# Side-chain substitutions in a nanobody directed at a Trm112 family protein

A proline that directly follows two consecutive cysteines is the most distinctive residue of the site considered here. It lies in a loop of the target, a Trm112 family protein from a Xanthomonadales bacterium, and the site also takes in a helix near the N-terminus and a second, largely hydrophobic loop.

Target sequence: MDRRLLEILCCPATRVALRPVDREGLDRLNQQIRQGDVRRIDGAVQVDDLQEALITVDAQRIYRIDDGIPVLLADEGIAGSQFPEFR

The binder was a nanobody of 125 residues, numbered sequentially along the chain and not by an antibody scheme.

Starting sequence: QVQLQESGGGLVQAGGSLRLSCAASGHGIRILVAGWFRQAPGKEREFVGAINWDTGSTSYADSVKDRFTISRDNAKNTVYLEMNNLKPEDTAVYYCAALALIYEGGIVRSTKLYWGQGTQVTVSS

Co-folded model of the target and the binder:
């Protein structure tokens, strides 16, 4: 998907703007995912590494990108409170 | 199934104007962002512009900035491209694209990117 479409997306729950998570942030997310410490807002444990991710500019919600398509489902987001370094 | 249908393409003289429309049909959709891409013969598809459905915020490629305007009509699930001061280098097949949430039983089930089949715009000198 063209990145310029990604740049104008908003969070489906709060309508806050989204930005890409950089490589360092993605590596830290995936490190905690592998430890079993990451839960989605729906309560499910995130099991697979993220390929790419978007984060709200207020750092409150994280959404995965699967095969270039953002999974903008409010309940499948990850609460950003566990990752204060993204602020 | 959701379908995007472009209309409004055609032949126009340089300096002229055209307005393209792209209507999304289908039930249980909420458009998040919609936009326009174009592809000239022998070139790769390029971004033209896009609009955030909820806020109306727009973004444009530098080559069309100040000449093209994107708008939408929420009630008709339709995105528009108003092209002014057209140049021969604007000649291309124009494609509509939309990223949408798909609902089933009142619950969001997926996010999908949809493409139209394209409409030809030809600008003669």
């Amino acid at each position: 998907m063209d990145r310029r479409l990604l740049e104008i997306l908003c969070c489906p729950a709060t309508r806050v703007a989204l930005r890409p998570v950089d490589r360092e942030g993605l590596d830290r997310l995936n490190q905690q995912i592998r430890q079993g410490d990451v839960r989605r807002i729906d309560g499910a444990v995130q099991v697979d590494d993220l390929q790419e991710a978007l984060i709200t500019v207020d750092a409150q919600r994280i959404y995965r990108i699967d095969d270039g398509i953002p999974v903008l489902l409010a309940d499948e987001g990850i609460a950003g409170s566990q990752f204060p370094e993204f602020r | 199934q959701v379908q995007l249908q472009e209309s409004g393409g055609g032949l126009v003289q340089a300096g002229g104007s055209l307005r393209l429309s792209c209507a999304a049909s289908g039930h249980g959709i909420r458009i998040l962002v919609a936009g326009w891409f174009r592809q000239a013969p022998g070139k790769e598809r390029e971004f033209v512009g896009a609009i955030n459905w909820d806020t109306g915020s727009t973004s444009y490629a530098d080559s069309v900035k100040d000449r093209f305007t994107i708008s939408r009509d929420n009630a008709k699930n339709t995105v528009y491209l108003e092209m002014n001061n057209l140049k021969p280098e604007d000649t291309a097949v124009y494609y509509c694209a939309a990223l949408a949430l798909i609902y089933e039983g009142g619950i969001v089930r997926s996010t999908k990117l949809y493409w139209g089949q394209g409409t030809q715009v030809t600008v003669s000198s």

All structures and outcomes below were predicted by modelling and, however plausible, remain untested by experiment. Each step altered the parent, meaning the best design up to that point, and was judged against it. The starting design could not be placed on the target with confidence.

## 1. Position 99

The first step put asparagine in place of Leu99, a CDR3 residue with no assignable contacts in the unplaced parent. The result was a predicted loss. The variant also lacked a reliable pose, so no contact could explain the cost of the smaller, polar side chain.

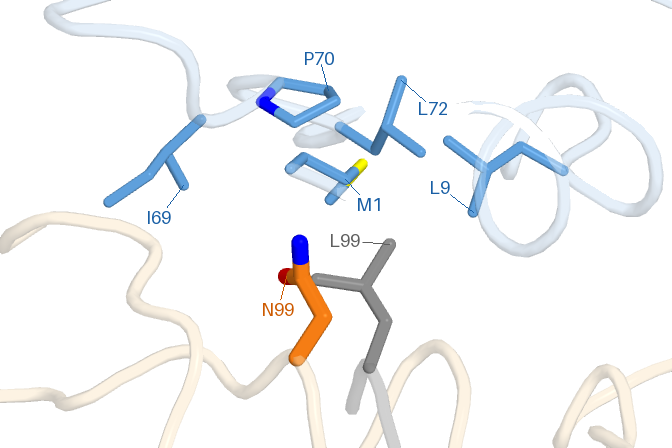
Asparagine in place of Leu99, with the old side chain in gray, the new one in orange and target residues Met1, Leu9, Ile69, Pro70 and Leu72 in blue. Dashes in these pictures mark polar contacts in a single prediction; the text goes by what most predictions agree on, which may be fewer bonds.

## 2. Position 99

Glutamate was next tried in place of Leu99, whose partners were still unknown. This too gave a predicted loss. The pose remained uncertain, but two unfavorable polar substitutions suggested that the position preferred a hydrophobic residue.

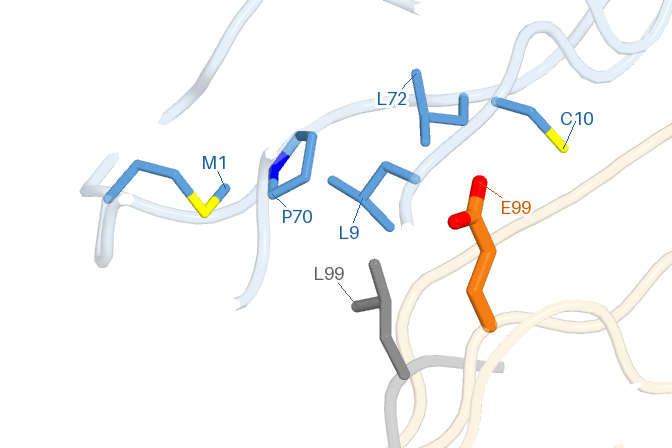
Glutamate in place of Leu99, with target residues Met1, Leu9, Cys10, Pro70 and Leu72.

## 3. Position 32

In CDR1, tryptophan was introduced in place of Leu32, likewise without known contacts. A predicted loss followed, and the starting design remained the parent. No dependable pose emerged to show why the larger side chain fared worse.

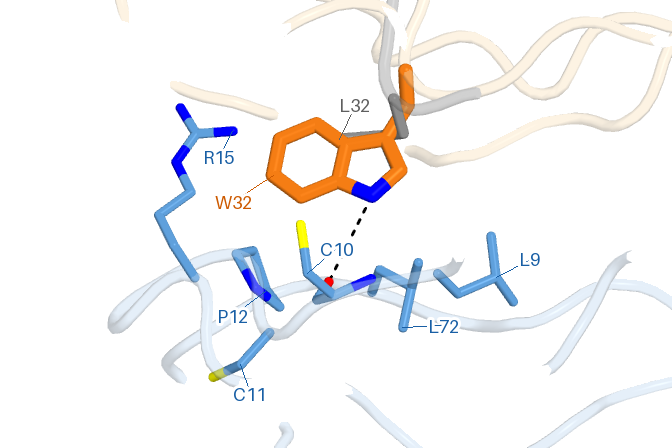
Tryptophan in place of Leu32, with target residues including Pro12, Arg15 and Leu72.

## 4. Position 113

This step put phenylalanine in place of Leu113, in CDR3 of the still unplaced nanobody. It brought a large predicted gain, and the variant became the parent. The nanobody now took a defined pose, with Phe113 resting against the target's Met1, Leu5 and Ile69. The broad ring probably covered this hydrophobic cluster, which joins the N-terminal region to the second loop, more fully than leucine could.

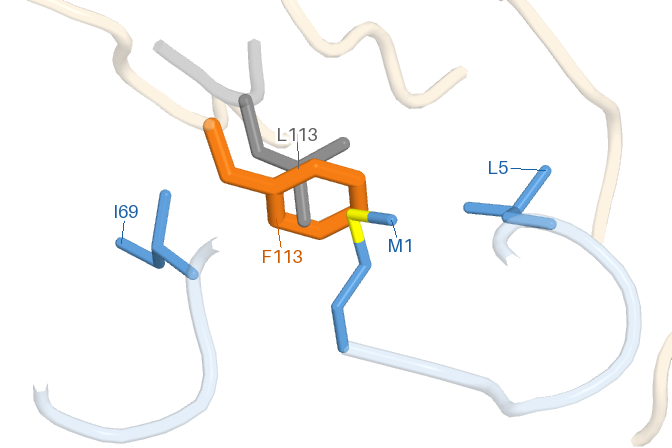
Phenylalanine in place of Leu113, with target residues Met1, Leu5 and Ile69.

## 5. Positions 111 and 113

Two CDR3 substitutions came together: serine in place of Thr111, which hydrogen-bonded to the backbone of target Leu72, and leucine in place of Phe113, which covered target Met1, Leu5 and Ile69. The predicted loss was large. The defined pose disappeared. Restoring the starting leucine could account for that alone, so the effect of serine remained unknown.

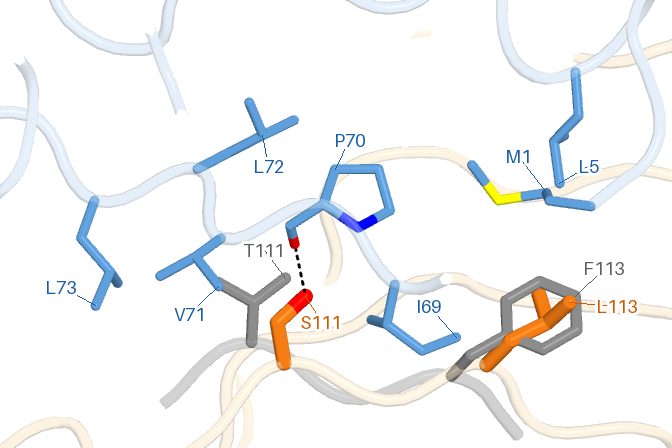
Serine in place of Thr111 and leucine in place of Phe113, with target residues including Met1, Leu5, Ile69 and Leu72.

## 6. Positions 33 and 101

Phenylalanine in place of Val33 was combined with methionine in place of Leu101. The CDR1 valine had lain against target Ile8 and Leu9, while the CDR3 leucine only grazed target Leu72 and Leu73. Together they produced a large predicted loss. The nanobody could no longer be placed reliably. A ring may have crowded the space that valine filled, although neither substitution was tested alone.

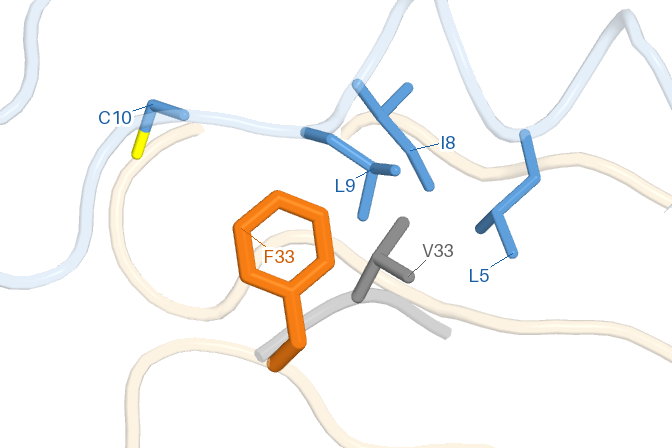
Phenylalanine in place of Val33, with target residues Leu5, Ile8, Leu9 and Cys10.

## 7. Positions 55 and 57

CDR2 received tryptophan in place of Thr55, which had no consistent target contact, and isoleucine in place of Ser57, which brushed target Ile8. A large predicted gain made this variant the parent.

Trp55 lay against target Arg15 and hydrogen-bonded to its backbone, whereas Ile57 still only brushed Ile8. Elsewhere, the nanobody's Arg30 gained packing and a hydrogen bond with target Pro12, and its Val33 reached target Leu5. An indole offers both a flat face for arginine and a hydrogen-bond donor, making tryptophan the likelier contributor, but the two substitutions were never separated.

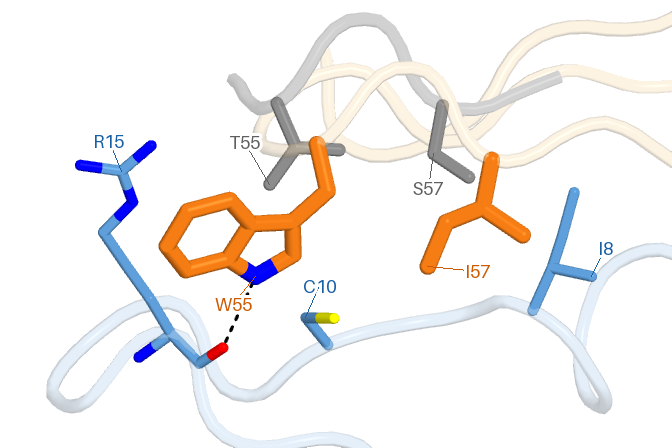
Tryptophan in place of Thr55 and isoleucine in place of Ser57, with target residues Ile8, Cys10 and Arg15.

## 8. Position 30

Phenylalanine was put in place of Arg30, the CDR1 residue that touched target Pro12 and hydrogen-bonded to its backbone. The substitution led to a large predicted loss. In a shifted pose, Phe30 met target Leu73, and the nanobody's Trp55 moved onto target Cys10, Cys11 and Pro12. The nanobody's Asp54 lost its contacts with target Arg15, including a salt bridge. Arginine's hydrogen bond, which phenylalanine cannot supply, may have kept the loops in register.

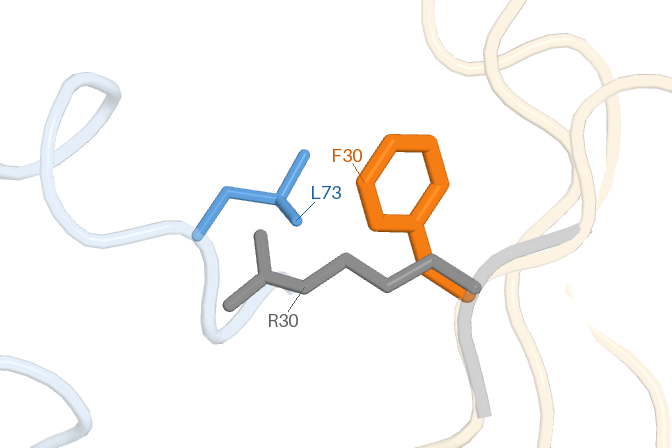
Phenylalanine in place of Arg30, with target Leu73 and the old binder overlaid on the new pose.

## 9. Position 99

Methionine was tried in place of Leu99, which in this parent nestled against target Met1, Leu9 and Pro70. The outcome was a predicted loss. The pose moved, Met99 touched target Met1, Leu6 and Ile69, and the nanobody's Arg30 left target Pro12. Since asparagine and glutamate had also fared worse, the position appeared to need leucine's branched shape as well as its hydrophobicity.

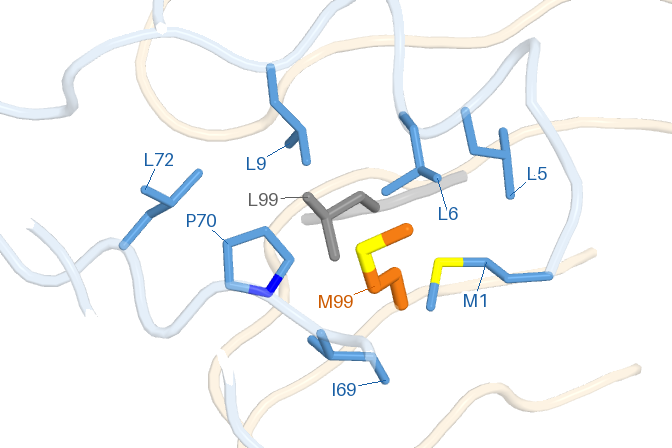
Methionine in place of Leu99, with target residues including Met1, Leu6, Leu9, Ile69 and Pro70.

## 10. Position 111

This step placed isoleucine in place of Thr111, which leaned on target Pro70 and hydrogen-bonded to the backbone of target Leu72. It incurred a large predicted loss. No trustworthy pose remained. Isoleucine keeps threonine's branching but is larger and has no hydroxyl, so crowding or an unpartnered backbone group may have been responsible.

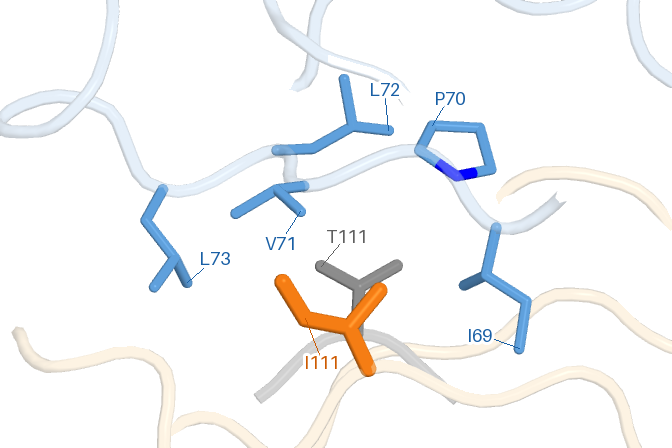
Isoleucine in place of Thr111, overlaid on the parent's pose, with target residues Ile69 to Leu73.

## 11. Position 110

Next came phenylalanine in place of Ser110, a CDR3 residue in only glancing contact with target Leu73. Here the predicted loss was again large. The ring found no steady partner, while the nanobody's Arg30 lost target Pro12 and its Asp54 lost a hydrogen bond to target Arg15. Local contacts did not explain these remote changes.

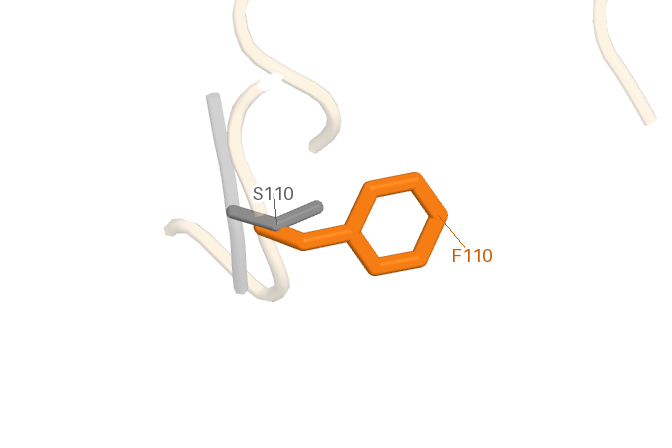
Phenylalanine in place of Ser110, with the old binder overlaid on the new pose and no target residue close enough to draw.

## 12. Position 34

Tryptophan was introduced in place of Ala34, a CDR1 residue without steady target contact. The prediction was essentially unchanged, and the parent was kept. Trp34 did not engage the target either, although the framework's Phe47 gained a contact with target Asp2. The side chain probably pointed away from the interface.

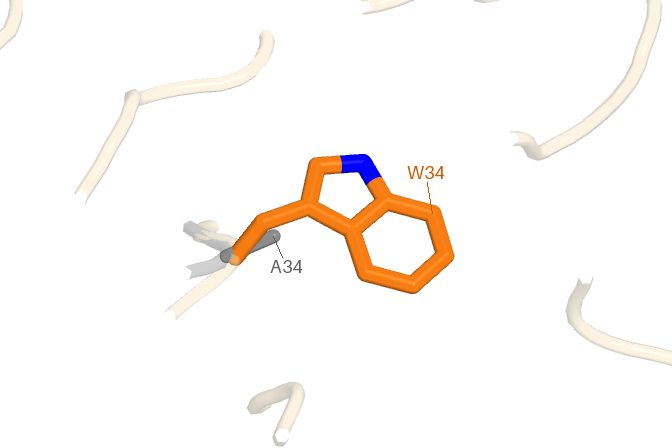
Tryptophan in place of Ala34, with no target residue close enough to draw.

## 13. Positions 52 and 113

Phenylalanine in place of Asn52 was paired with methionine in place of Phe113. The CDR2 asparagine had touched target Ile8 and hydrogen-bonded to its backbone, and Phe113 had covered target Met1, Leu5 and Ile69. The pair registered a large predicted loss. The pose became uncertain. Removing either the hydrogen-bonding amide or the aromatic ring might have caused this, and their shares could not be separated.

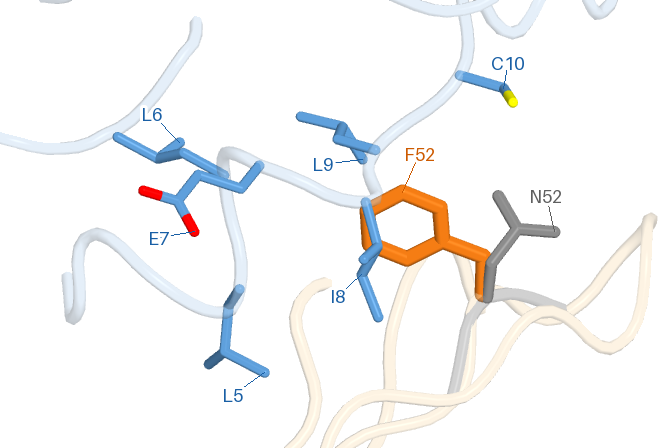
Phenylalanine in place of Asn52, overlaid on the parent's pose, with target residues Leu5 to Cys10.

## 14. Positions 51 and 54

In CDR2, leucine in place of Ile51 accompanied glutamine in place of Asp54. Ile51 had skimmed target Ile8, while Asp54 held target Arg15 through packing, a salt bridge and a hydrogen bond from its own backbone. A large predicted loss resulted.

Leu51 still skimmed Ile8, but Gln54 turned to target Pro12, touching it and bonding to its backbone. The nanobody's Arg30 lost that proline, and its Trp55 slid toward the target's cysteines. Removal of the negative charge was the more plausible cause, though it was not isolated.

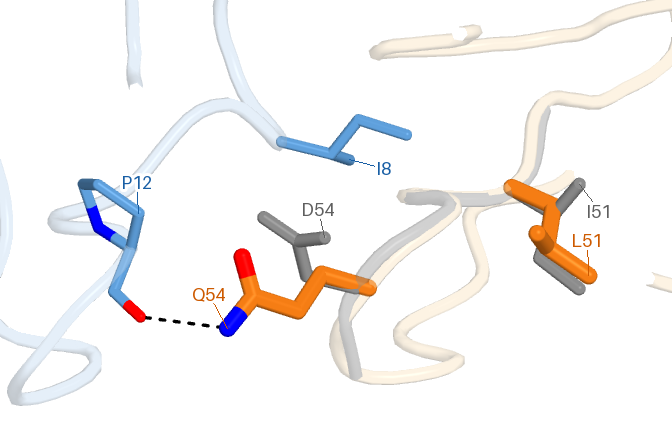
Glutamine in place of Asp54 and leucine in place of Ile51, with target Ile8 and Pro12 and the old binder overlaid on the new pose.

## 15. Position 35

Threonine was put in place of Gly35, a CDR1 residue with no regular target contact. This caused a large predicted loss. Thr35 made no steady contact either, yet the pose shifted, taking the nanobody's Arg30 off target Pro12 and its Val33 off target Leu5. The effect was presumably indirect, perhaps through crowding of neighboring nanobody residues.

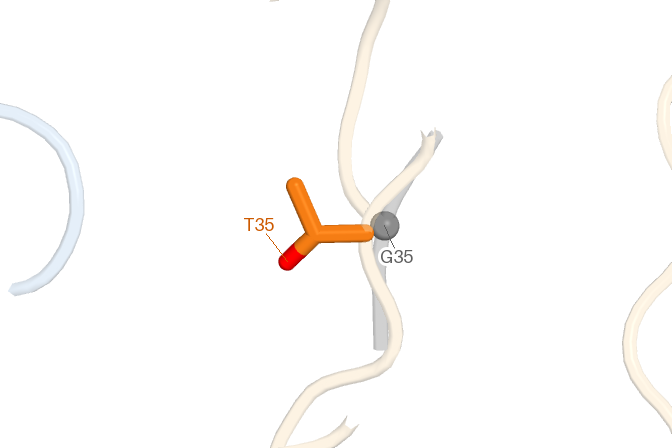
Threonine in place of Gly35, with the old binder overlaid on the new pose and no target residue close enough to draw.

## 16. Position 35

Leucine was then tried in place of Gly35, which still lay clear of the target. It likewise yielded a large predicted loss. Leu35 found no partner, the pose moved, Arg30 again left target Pro12, and the framework's Phe37 left target Asp2. Similar results with polar and hydrophobic side chains suggested a lack of room at this position.

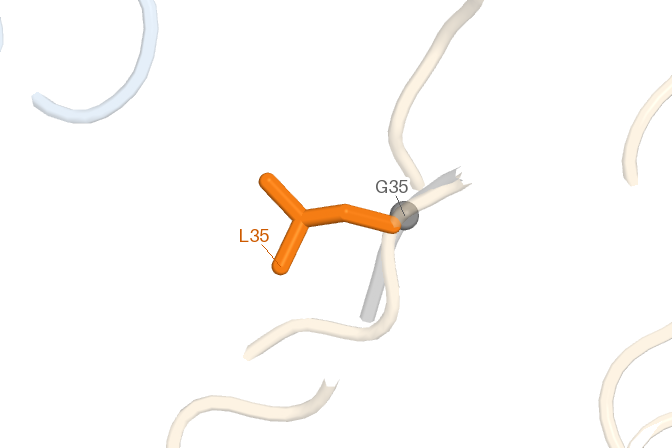
Leucine in place of Gly35, with the old binder overlaid on the new pose and no target residue close enough to draw.

## 17. Position 108

In CDR3, proline was introduced in place of Val108, which rested against target Leu73. The substitution gave a predicted gain and was retained. Pro108 only grazed Leu73, so the contacts did not account for the improvement. Proline restricts the backbone and may have stiffened the loop in a suitable conformation.

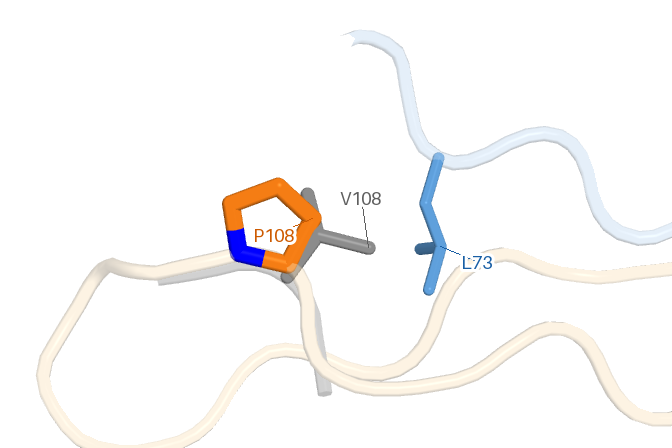
Proline in place of Val108, with target Leu73.

## The best design

The best design carried Trp55, Ile57, Pro108 and Phe113. It showed a large predicted gain over the start, with a confidently modelled interface.

Final sequence: QVQLQESGGGLVQAGGSLRLSCAASGHGIRILVAGWFRQAPGKEREFVGAINWDWGITSYADSVKDRFTISRDNAKNTVYLEMNNLKPEDTAVYYCAALALIYEGGIPRSTKFYWGQGTQVTVSS

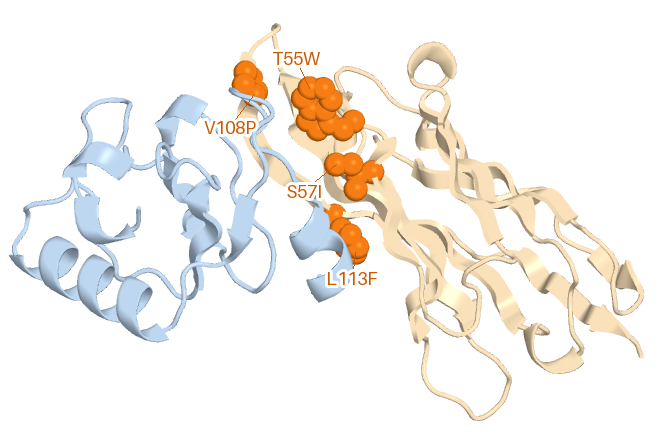
The final complex, with the target in pale blue, the nanobody in pale orange and side chains that differ from the start as orange spheres.

## What the target asks of a binder

The predictions favored a closely fitted hydrophobic center. An aromatic ring at nanobody position 113 covered target Met1, Leu5 and Ile69, a branched leucine at 99 met target Met1, Leu9 and Pro70, and a compact valine at 33 met target Leu5, Ile8 and Leu9. Framework residues Phe37 and Phe47 added packing around target Leu5.

Around this center, the models favored hydrogen bonds to the target's backbone: from nanobody Arg30 to Pro12, Asn52 to Ile8, and Thr111 to Leu72. Target Arg15 was best served by aspartate at 54 with tryptophan at 55, although the evidence for positions 33, 52, 54 and 55 came only from paired substitutions. Proline was preferred to valine at 108.

The predictions argued against hydrophobic replacements for the hydrogen-bonding residues, polar or unbranched residues at 99, a bulky ring at 110, and added side chains at 35. Variants in which Arg30 left target Pro12 consistently gave predicted losses, even when they formed new contacts elsewhere.